A surface crowded with lysines asks a binder to satisfy their charged tips, cover their aliphatic stems and still reach the hydrophobic residues between them. That was the problem posed by this site on an HTH arsR-type domain-containing protein from Bacillus.

The target sequence was: MTNVFHMEPNEFERISEILRVLAHPVRLRIVHQLIKKKFLNVSELQQFLSMPQSTVSQHLSKLKTHKVVAYERKGLEVFYRVDNEKVKQTLKILTC

The starting antibody Fv was: VH: EVQLVESGGGLVQPGGSLRLSCAASGLISDNYWMSWVRQAPGKGLEWVSVFYDENDKKNADSVKGRFTISRDNSKNTLYLQMNSLRAEDTAVYYCARLEPFTDKEVWGQGTTVTVSS VL: DIQMTQSPSSLSASVGDRVTITCRASQSISKYLNWYQQKPGKAPKLLIYAASSLQSGVPSRFSGSGSGTDFTLTISSLQPEDFAIYYCQEDAGGSSLGTFGPGTKVDIK

The predicted pose of the binder on its target:
């Protein structure tokens, strides 16, 4: 077990940015779906969420920029997953 | 703490069928991934089948078309229906539950399937 | 398809030794590699996920490192309860559990 008894001020700035990015219903749905389905591309997210590609891509870009989601390129496709444990636990608390 | 107990293993002839059960002491729901992993005698681990939800189940290629994973929520039980069994299906079969939100895993102690003439 | 190899296939060591086990993937799996411990007659136990993250309840003498194709499990001071077979497993994609390595047996000297 790791003892955590101090946080640096820049850690609060980083946490604040993650929370701001998550504070959107579409981005919450994307993150939730990625956690439950593990590893999805844009087309699969469009299908699961019933949303236009441009909407999904725009929100994925913001999630990616703030490192809420990770991504891997496989050929011409980009696949996304959530591997940030704090984000996953936050989603569990809010949605389960 | 959740515990998983496998049952239904035994000796069966090639071409035969068995149904394995995995009884959980806690909830098995769409918030958990349920899986079967097998280990042949003296060999390593091999993923067999995964149940994500009623509309999303996967089998390894080696068992595709022969094995069917299913879940009965009212009994808190996962099943593996194994048909057209072959000698190479001989193994200890483990049931596992993964929580995708926390990456926590729970494993059973396994049940042995022997496919032999 | 991703193939996993482990080295060595077996080793003998004494209590207190530092033990290092390696795992290699046939293609990049980023950091998405797990380590499992299995004792005779028991189910596998997850030790490390995402290459270097310790699972809850795992002693700090276990550590993992690596990314891409080459990964290492280290036991800093081997204890009597650590004699087991250690498996790596890729977790790099798809909706299924990934491929396991062939295992490394750690025996008491």
């Amino acid at each position: 077990m790791t003892n955590v008894f101090h946080m640096e001020p820049n850690e609060f700035e980083r946490i604040s940015e993650i929370l701001r990015v998550l504070a959107h219903p579409v981005r919450l749905r994307i993150v939730h779906q990625l956690i439950k389905k593990k590893f999805l591309n844009v087309s699969e997210l469009q299908q699961f969420l019933s949303m236009p590609q441009s909407t999904v891509s725009q929100h994925l870009s913001k999630l990616k920029t703030h490192k809420v989601v990770a991504y891997e390129r496989k050929g011409l496709e980009v696949f996304y997953r959530v591997d940030n444990e704090k984000v996953k636990q936050t989603l569990k608390i809010l949605t389960c | 703490e959740v515990q998983l107990v496998e049952s239904g293993g035994g000796l069966v002839q090639p071409g035969g069928s068995l149904r394995l059960s995995c009884a959980a002491s806690g909830l098995i729901s769409d918030n958990y991934w349920m899986s079967w992993v097998r280990q042949a005698p003296g060999k390593g681990l091999e993923w067999v089948s995964v149940f994500y939800d009623e509309n999303d189940k996967k089998n390894a290629d080696s068992v595709k078309g022969r094995f069917t994973i299913s879940r009965d929520n009212s009994k808190n039980t996962l099943y593996l229906q194994m048909n057209s069994l072959r000698a190479e299906d001989t193994a200890v079969y483990y049931c596992a539950r993964l929580e995708p939100f926390t990456d926590k895993e729970v494993w059973g102690q396994g049940t042995t399937v022997t496919v032999s003439s | 398809d991703i193939q996993m190899t482990q080295s060595p296939s077996s080793l003998s060591a004494s209590v207190g030794d530092r033990v290092t086990i390696t795992c290699r993937a046939s293609q990049s799996i980023s950091k998405y590699l797990n380590w499992y411990q299995q004792k005779p007659g028991k189910a596998p136990k997850l030790l490390i996920y995402a290459a270097s993250s310790l699972q809850s309840g795992v002693p700090s003498r276990f550590s993992g490192s690596g990314s891409g194709t080459d990964f290492t499990l280290t036991i800093s001071s081997l204890q009597p309860e650590d004699f087991a077979i250690y498996y790596c497993q890729e977790d790099a994609g798809g909706s299924s559990l990934g491929t396991f390595g062939p295992g490394t047996k750690v025996d008491i000297k």

All structures and outcomes were computed, and none was confirmed by experiment. Binder residues are marked VH or VL and numbered sequentially along each chain; unmarked residues are the target's. Each mutant was made from, and compared with, the best design so far, called the reference.

The first mutant combined S to D at VL position 30 with D to G at VL position 91. The serine had hydrogen-bonded to E72, and the aspartate had paired with K38. It was predicted to bind far worse. No reliable pose emerged, but placing an acid beside E72 and removing a salt bridge were both plausible costs.

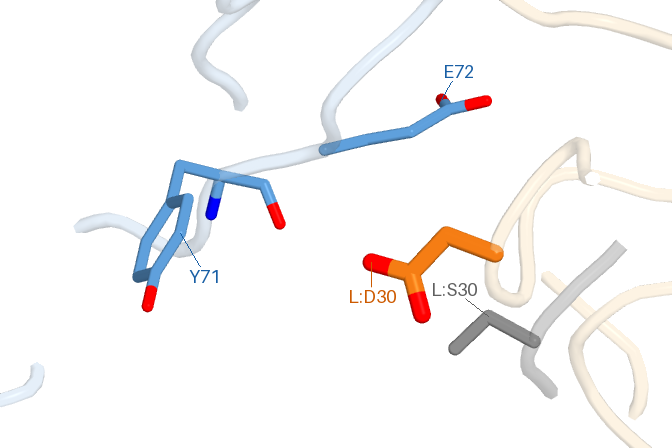
S to D at VL position 30 near Y71 and E72, with the old side chain gray, the new one orange and target residues blue. Only one of the repeated predictions is pictured each time, with dashes for its possible hydrogen bonds; the text goes by what most predictions agree on, which may be fewer bonds.

G to S at VL position 93 changed a CDR-L3 residue that only grazed F39. This mutant badly underperformed in silico and could not be placed with confidence. So faint a contact explained little; perhaps the loop needed glycine's flexibility.

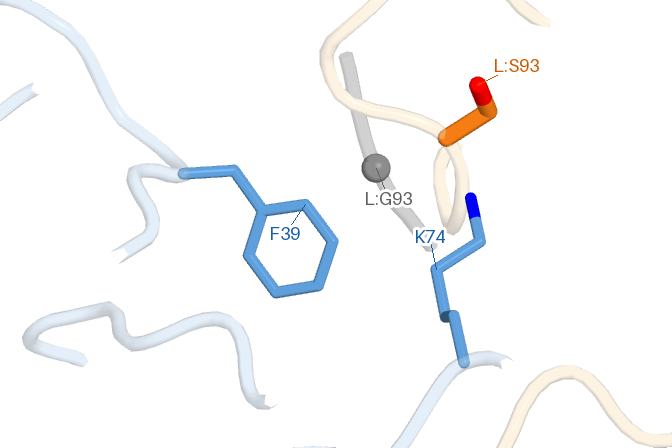
G to S at VL position 93, overlaid on the earlier pose near F39 and K74.

Next came L to Y at VH position 98, which had no steady contact, with D to F at VL position 91, the partner of K38. The pair was expected to enhance affinity and became the reference. The tyrosine lay against K38 and hydrogen-bonded to it, while the phenylalanine bonded to it through its backbone. Enclosing this lysine may have repaid the lost salt bridge, though neither substitution was tested alone.

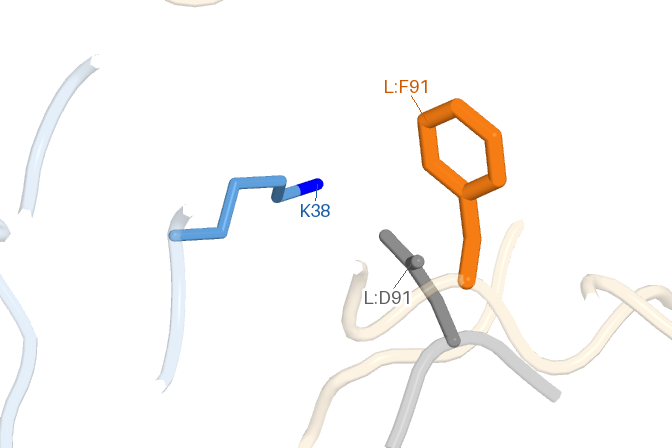
D to F at VL position 91 beside K38, with the old binder overlaid on the new pose.

P to R at VH position 100 was paired with Y to S at VL position 49. The proline had rested on K36, its backbone bonded to K88; the framework tyrosine had no persistent contact. Predicted binding was far worse, with no trustworthy pose. An arginine among lysines was the likelier culprit.

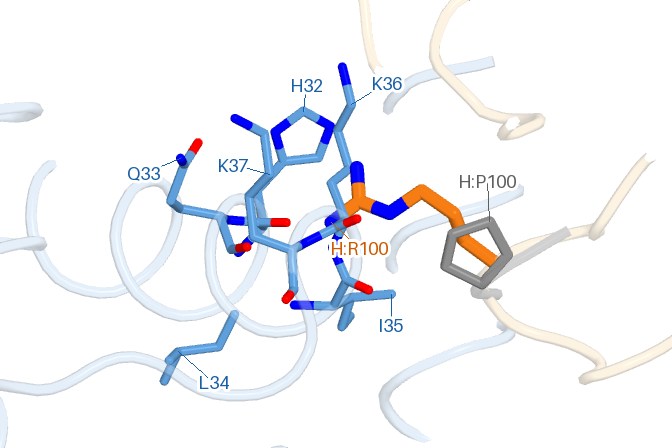
P to R at VH position 100, overlaid on the earlier pose near I35, K36 and K37.

Another mutant made Y to F at VH position 52, which brushed K37, and Y to N at VH position 98, which held K38. It underperformed the reference in silico by a wide margin. The phenylalanine settled against K37, but the asparagine lost hold of K38, and VH F101 left K36. The shorter side chain probably could not cover the lysine.

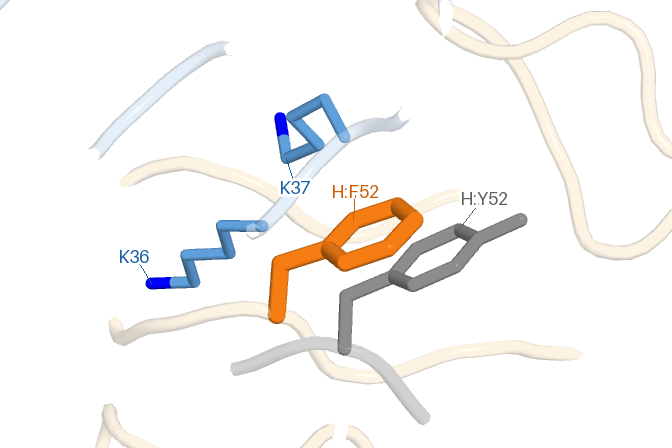
Y to F at VH position 52, with K36 and K37.

D to N at VH position 103 neutralized an aspartate that paired with K88 but also sat near the acidic E85. This was expected to reduce affinity sharply, and no dependable pose was found. Since the shape hardly changed, the charge apparently mattered more than any repulsion from E85.

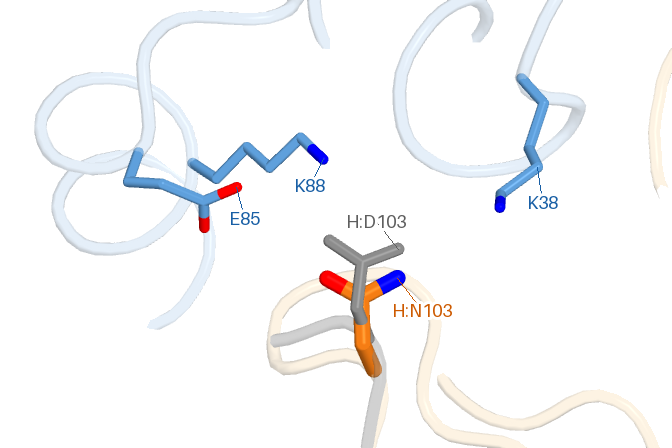
D to N at VH position 103, with K38, E85 and K88.

P to R at VH position 100, against K36, was also combined with K to N at VL position 31, whose lysine paired with D83 near R81. The mutant was predicted to bind much worse, and its placement was uncertain. The recurring arginine was suspect, although losing the D83 bridge could have contributed.

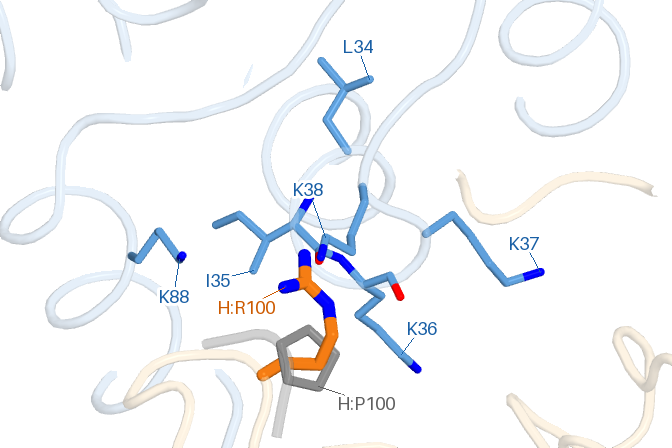
P to R at VH position 100, overlaid on the earlier pose near K36, K38 and K88.

P to V at VH position 100 replaced the same proline, alongside K to I at VH position 104, which had no stable contact. Together they were expected to reduce affinity greatly. Valine still touched K36 and isoleucine found no partner, but the backbone bond to K88 disappeared, as did the contact of VH F101 with K36. Proline's rigidity may have held CDR-H3 in shape.

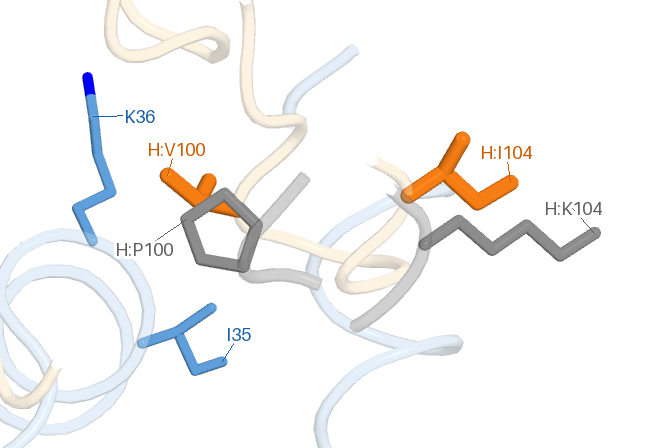
P to V at VH position 100 and K to I at VH position 104, with I35 and K36.

D to T at VH position 56 came with F to L at VH position 101. The aspartate had paired with K37, while the ring had nestled among H32, I35, K36, L91 and K92. The mutant heavily underperformed in silico and gave no convincing pose. Leucine may have underfilled that hydrophobic patch, but the substitutions could not be separated.

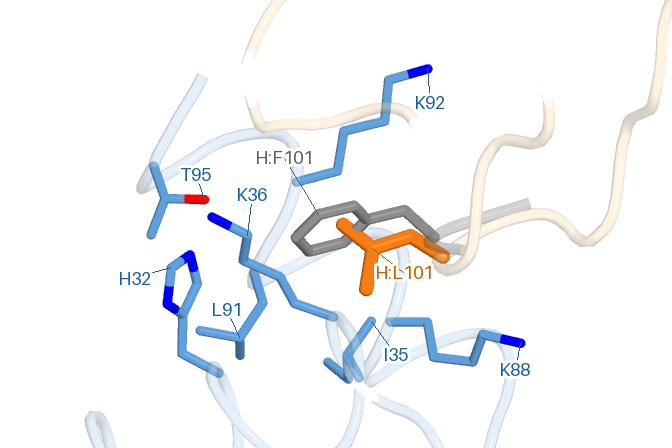
F to L at VH position 101, overlaid on the earlier pose among H32, I35, L91 and K92.

Y to L at VH position 98 reverted the tyrosine on K38, while E to R at VH position 99 reversed the charge paired with K92. Binding was predicted to be far worse. Without a reliable pose, repulsion from K92 and exposure of K38 remained reasonable guesses.

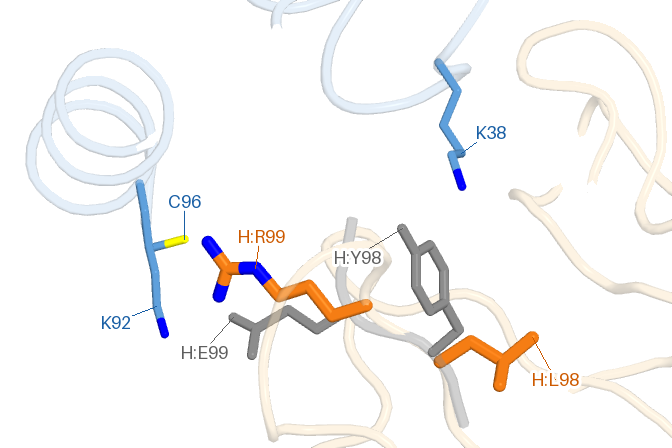
Y to L at VH position 98 and E to R at VH position 99, overlaid on the earlier pose near K38 and K92.

Y to M at VL position 32 replaced a ring that lay against F39 and R81 and hydrogen-bonded to the latter. Predicted affinity was essentially unchanged, and the reference stayed. Methionine kept the packing without the hydrogen bond, suggesting that nonpolar coverage was what counted. The bridge from VL K31 to D83 also vanished at no evident net cost.

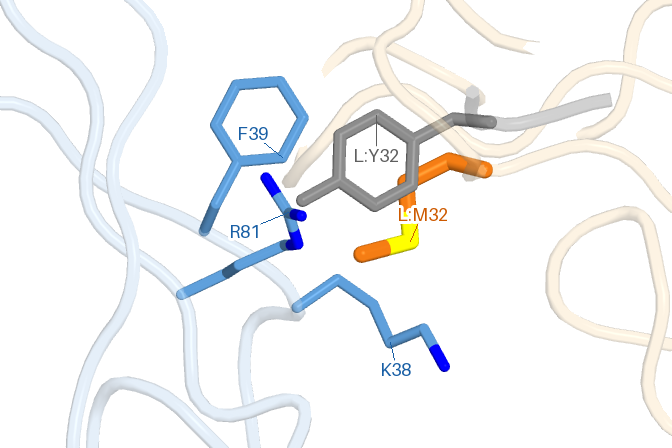
Y to M at VL position 32, with K38, F39 and R81.

Y to K at VL position 32 put a charge in the same spot by F39 and R81. This mutant was predicted to bind far worse. The lysine touched F39 and paired with E72, but it left R81 and approached K74, while VL S30 lost its bond to E72. A cation seemed poorly suited to these basic neighbours, even with a salt bridge.

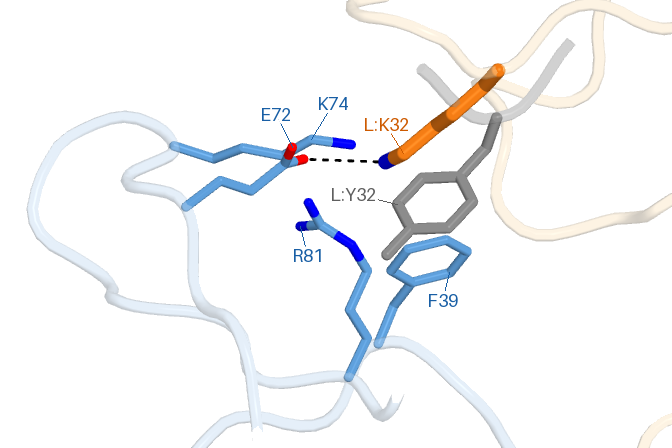
Y to K at VL position 32, with F39, E72, K74 and R81.

D to R at VH position 30 altered a CDR-H1 residue whose backbone bonded to K36. It underperformed in silico. The arginine bonded to the backbone of T95 instead, which presumably did not offset losing K36 and adding positive charge near lysines.

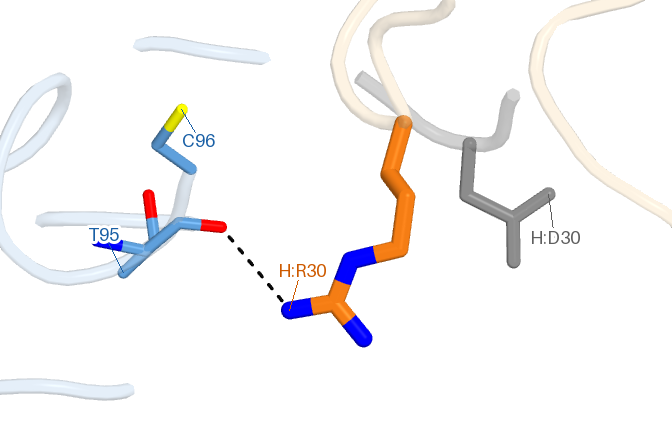
D to R at VH position 30 near T95 and C96, with the old binder overlaid on the new pose.

Y to Q at VH position 52 exchanged the CDR-H2 ring that skimmed K37 for an amide. The mutant was predicted to bind better and became the reference. Glutamine hydrogen-bonded to K37, and VH D103 gained a salt bridge to K38. That bridge had also appeared in unimproved mutants, so the new bond to K37 was the likelier explanation.

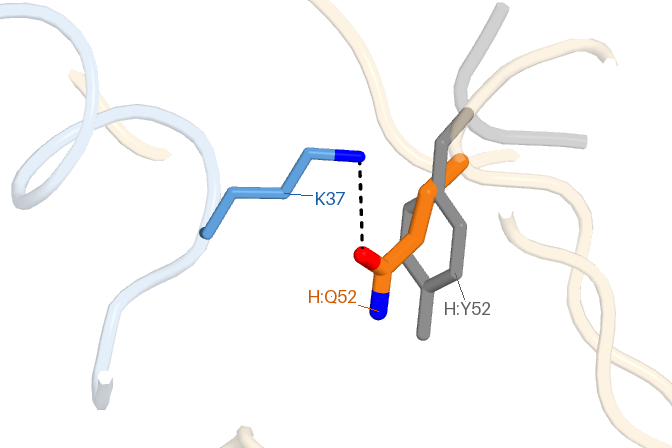
Y to Q at VH position 52, with K37.

D to Y at VH position 103 replaced the acid now shared by K38 and K88. It was expected to reduce affinity severely, and no credible pose resulted. With asparagine also disfavored, this position appeared to need its negative charge.

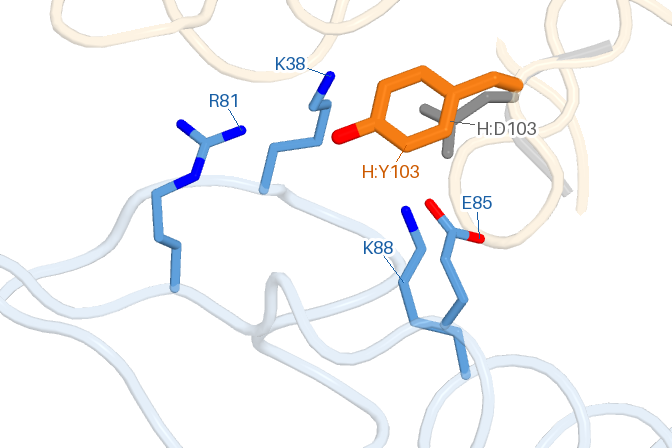
D to Y at VH position 103, overlaid on the earlier pose near K38, E85 and K88.

D to L at VH position 56, a partner of K37, was joined by I to W at VL position 29, which lacked a steady contact. The pair outperformed the reference in silico and was carried forward. Leucine lay along K37, which kept its salt bridge to VH D53, and VH N55 reached F48. The tryptophan met F79 and made a backbone bond to K74. Added nonpolar contact on either chain could have supplied the gain.

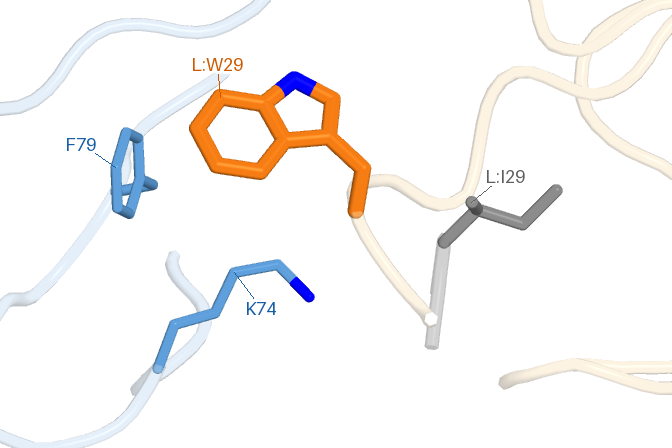
I to W at VL position 29 near K74 and F79, with the old binder overlaid on the new pose.

N to E at VH position 55, against F48, was combined with F to L at VH position 101, in the patch around I35 and L91. The mutant was predicted to bind far worse. Glutamate still touched F48, but leucine retained only K92, and the bridge from VH E99 to K92 broke. Loss of the ring was the most plausible cause, though never isolated.

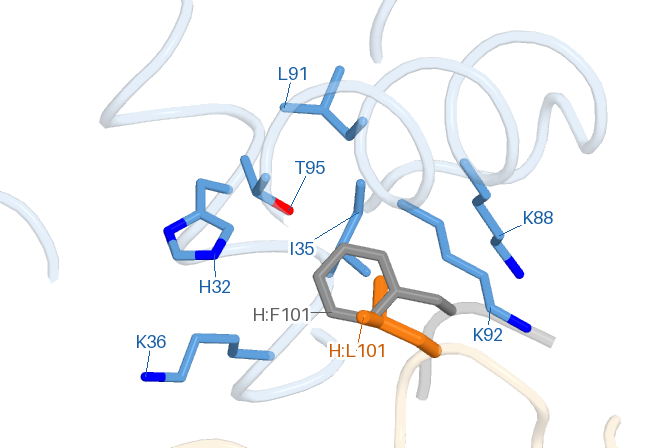
F to L at VH position 101, with H32, I35, K36, L91 and K92.

The best design overall carried VH Q52, L56 and Y98 together with VL W29 and F91, and was predicted to bind far better than the start, with a confidently modelled interface.

Its sequence was: VH: EVQLVESGGGLVQPGGSLRLSCAASGLISDNYWMSWVRQAPGKGLEWVSVFQDENLKKNADSVKGRFTISRDNSKNTLYLQMNSLRAEDTAVYYCARYEPFTDKEVWGQGTTVTVSS VL: DIQMTQSPSSLSASVGDRVTITCRASQSWSKYLNWYQQKPGKAPKLLIYAASSLQSGVPSRFSGSGSGTDFTLTISSLQPEDFAIYYCQEFAGGSSLGTFGPGTKVDIK

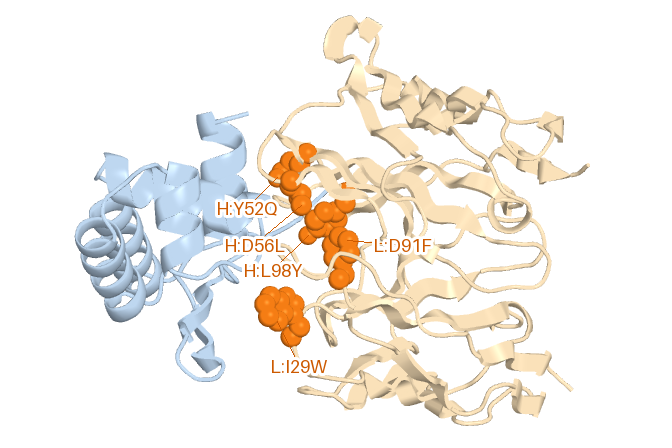
The final complex, with the target pale blue, the binder pale orange and side chains differing from the start as orange spheres.

The predictions favored an interface centred on CDR-H3: an aromatic ring at VH 101 against I35 and L91, proline at VH 100, an acid at VH 99 for K92, and another at VH 103 between K38 and K88. Around K37 and K38 they favored a mix of charge pairing, neutral hydrogen bonding and nonpolar cover, from glutamine at VH 52, aspartate at VH 53, leucine at VH 56 and aromatics at VH 98 and VL 91. CDR-L1 was best served by large uncharged side chains, at VL 29 toward F79 and at VL 32 over F39 and R81. Several of these preferences rested on paired substitutions. The predictions argued against adding positive charge near the target's lysines, neutralizing VH 103, shrinking the CDR-H3 aromatics, and replacing VH P100 or VL G93.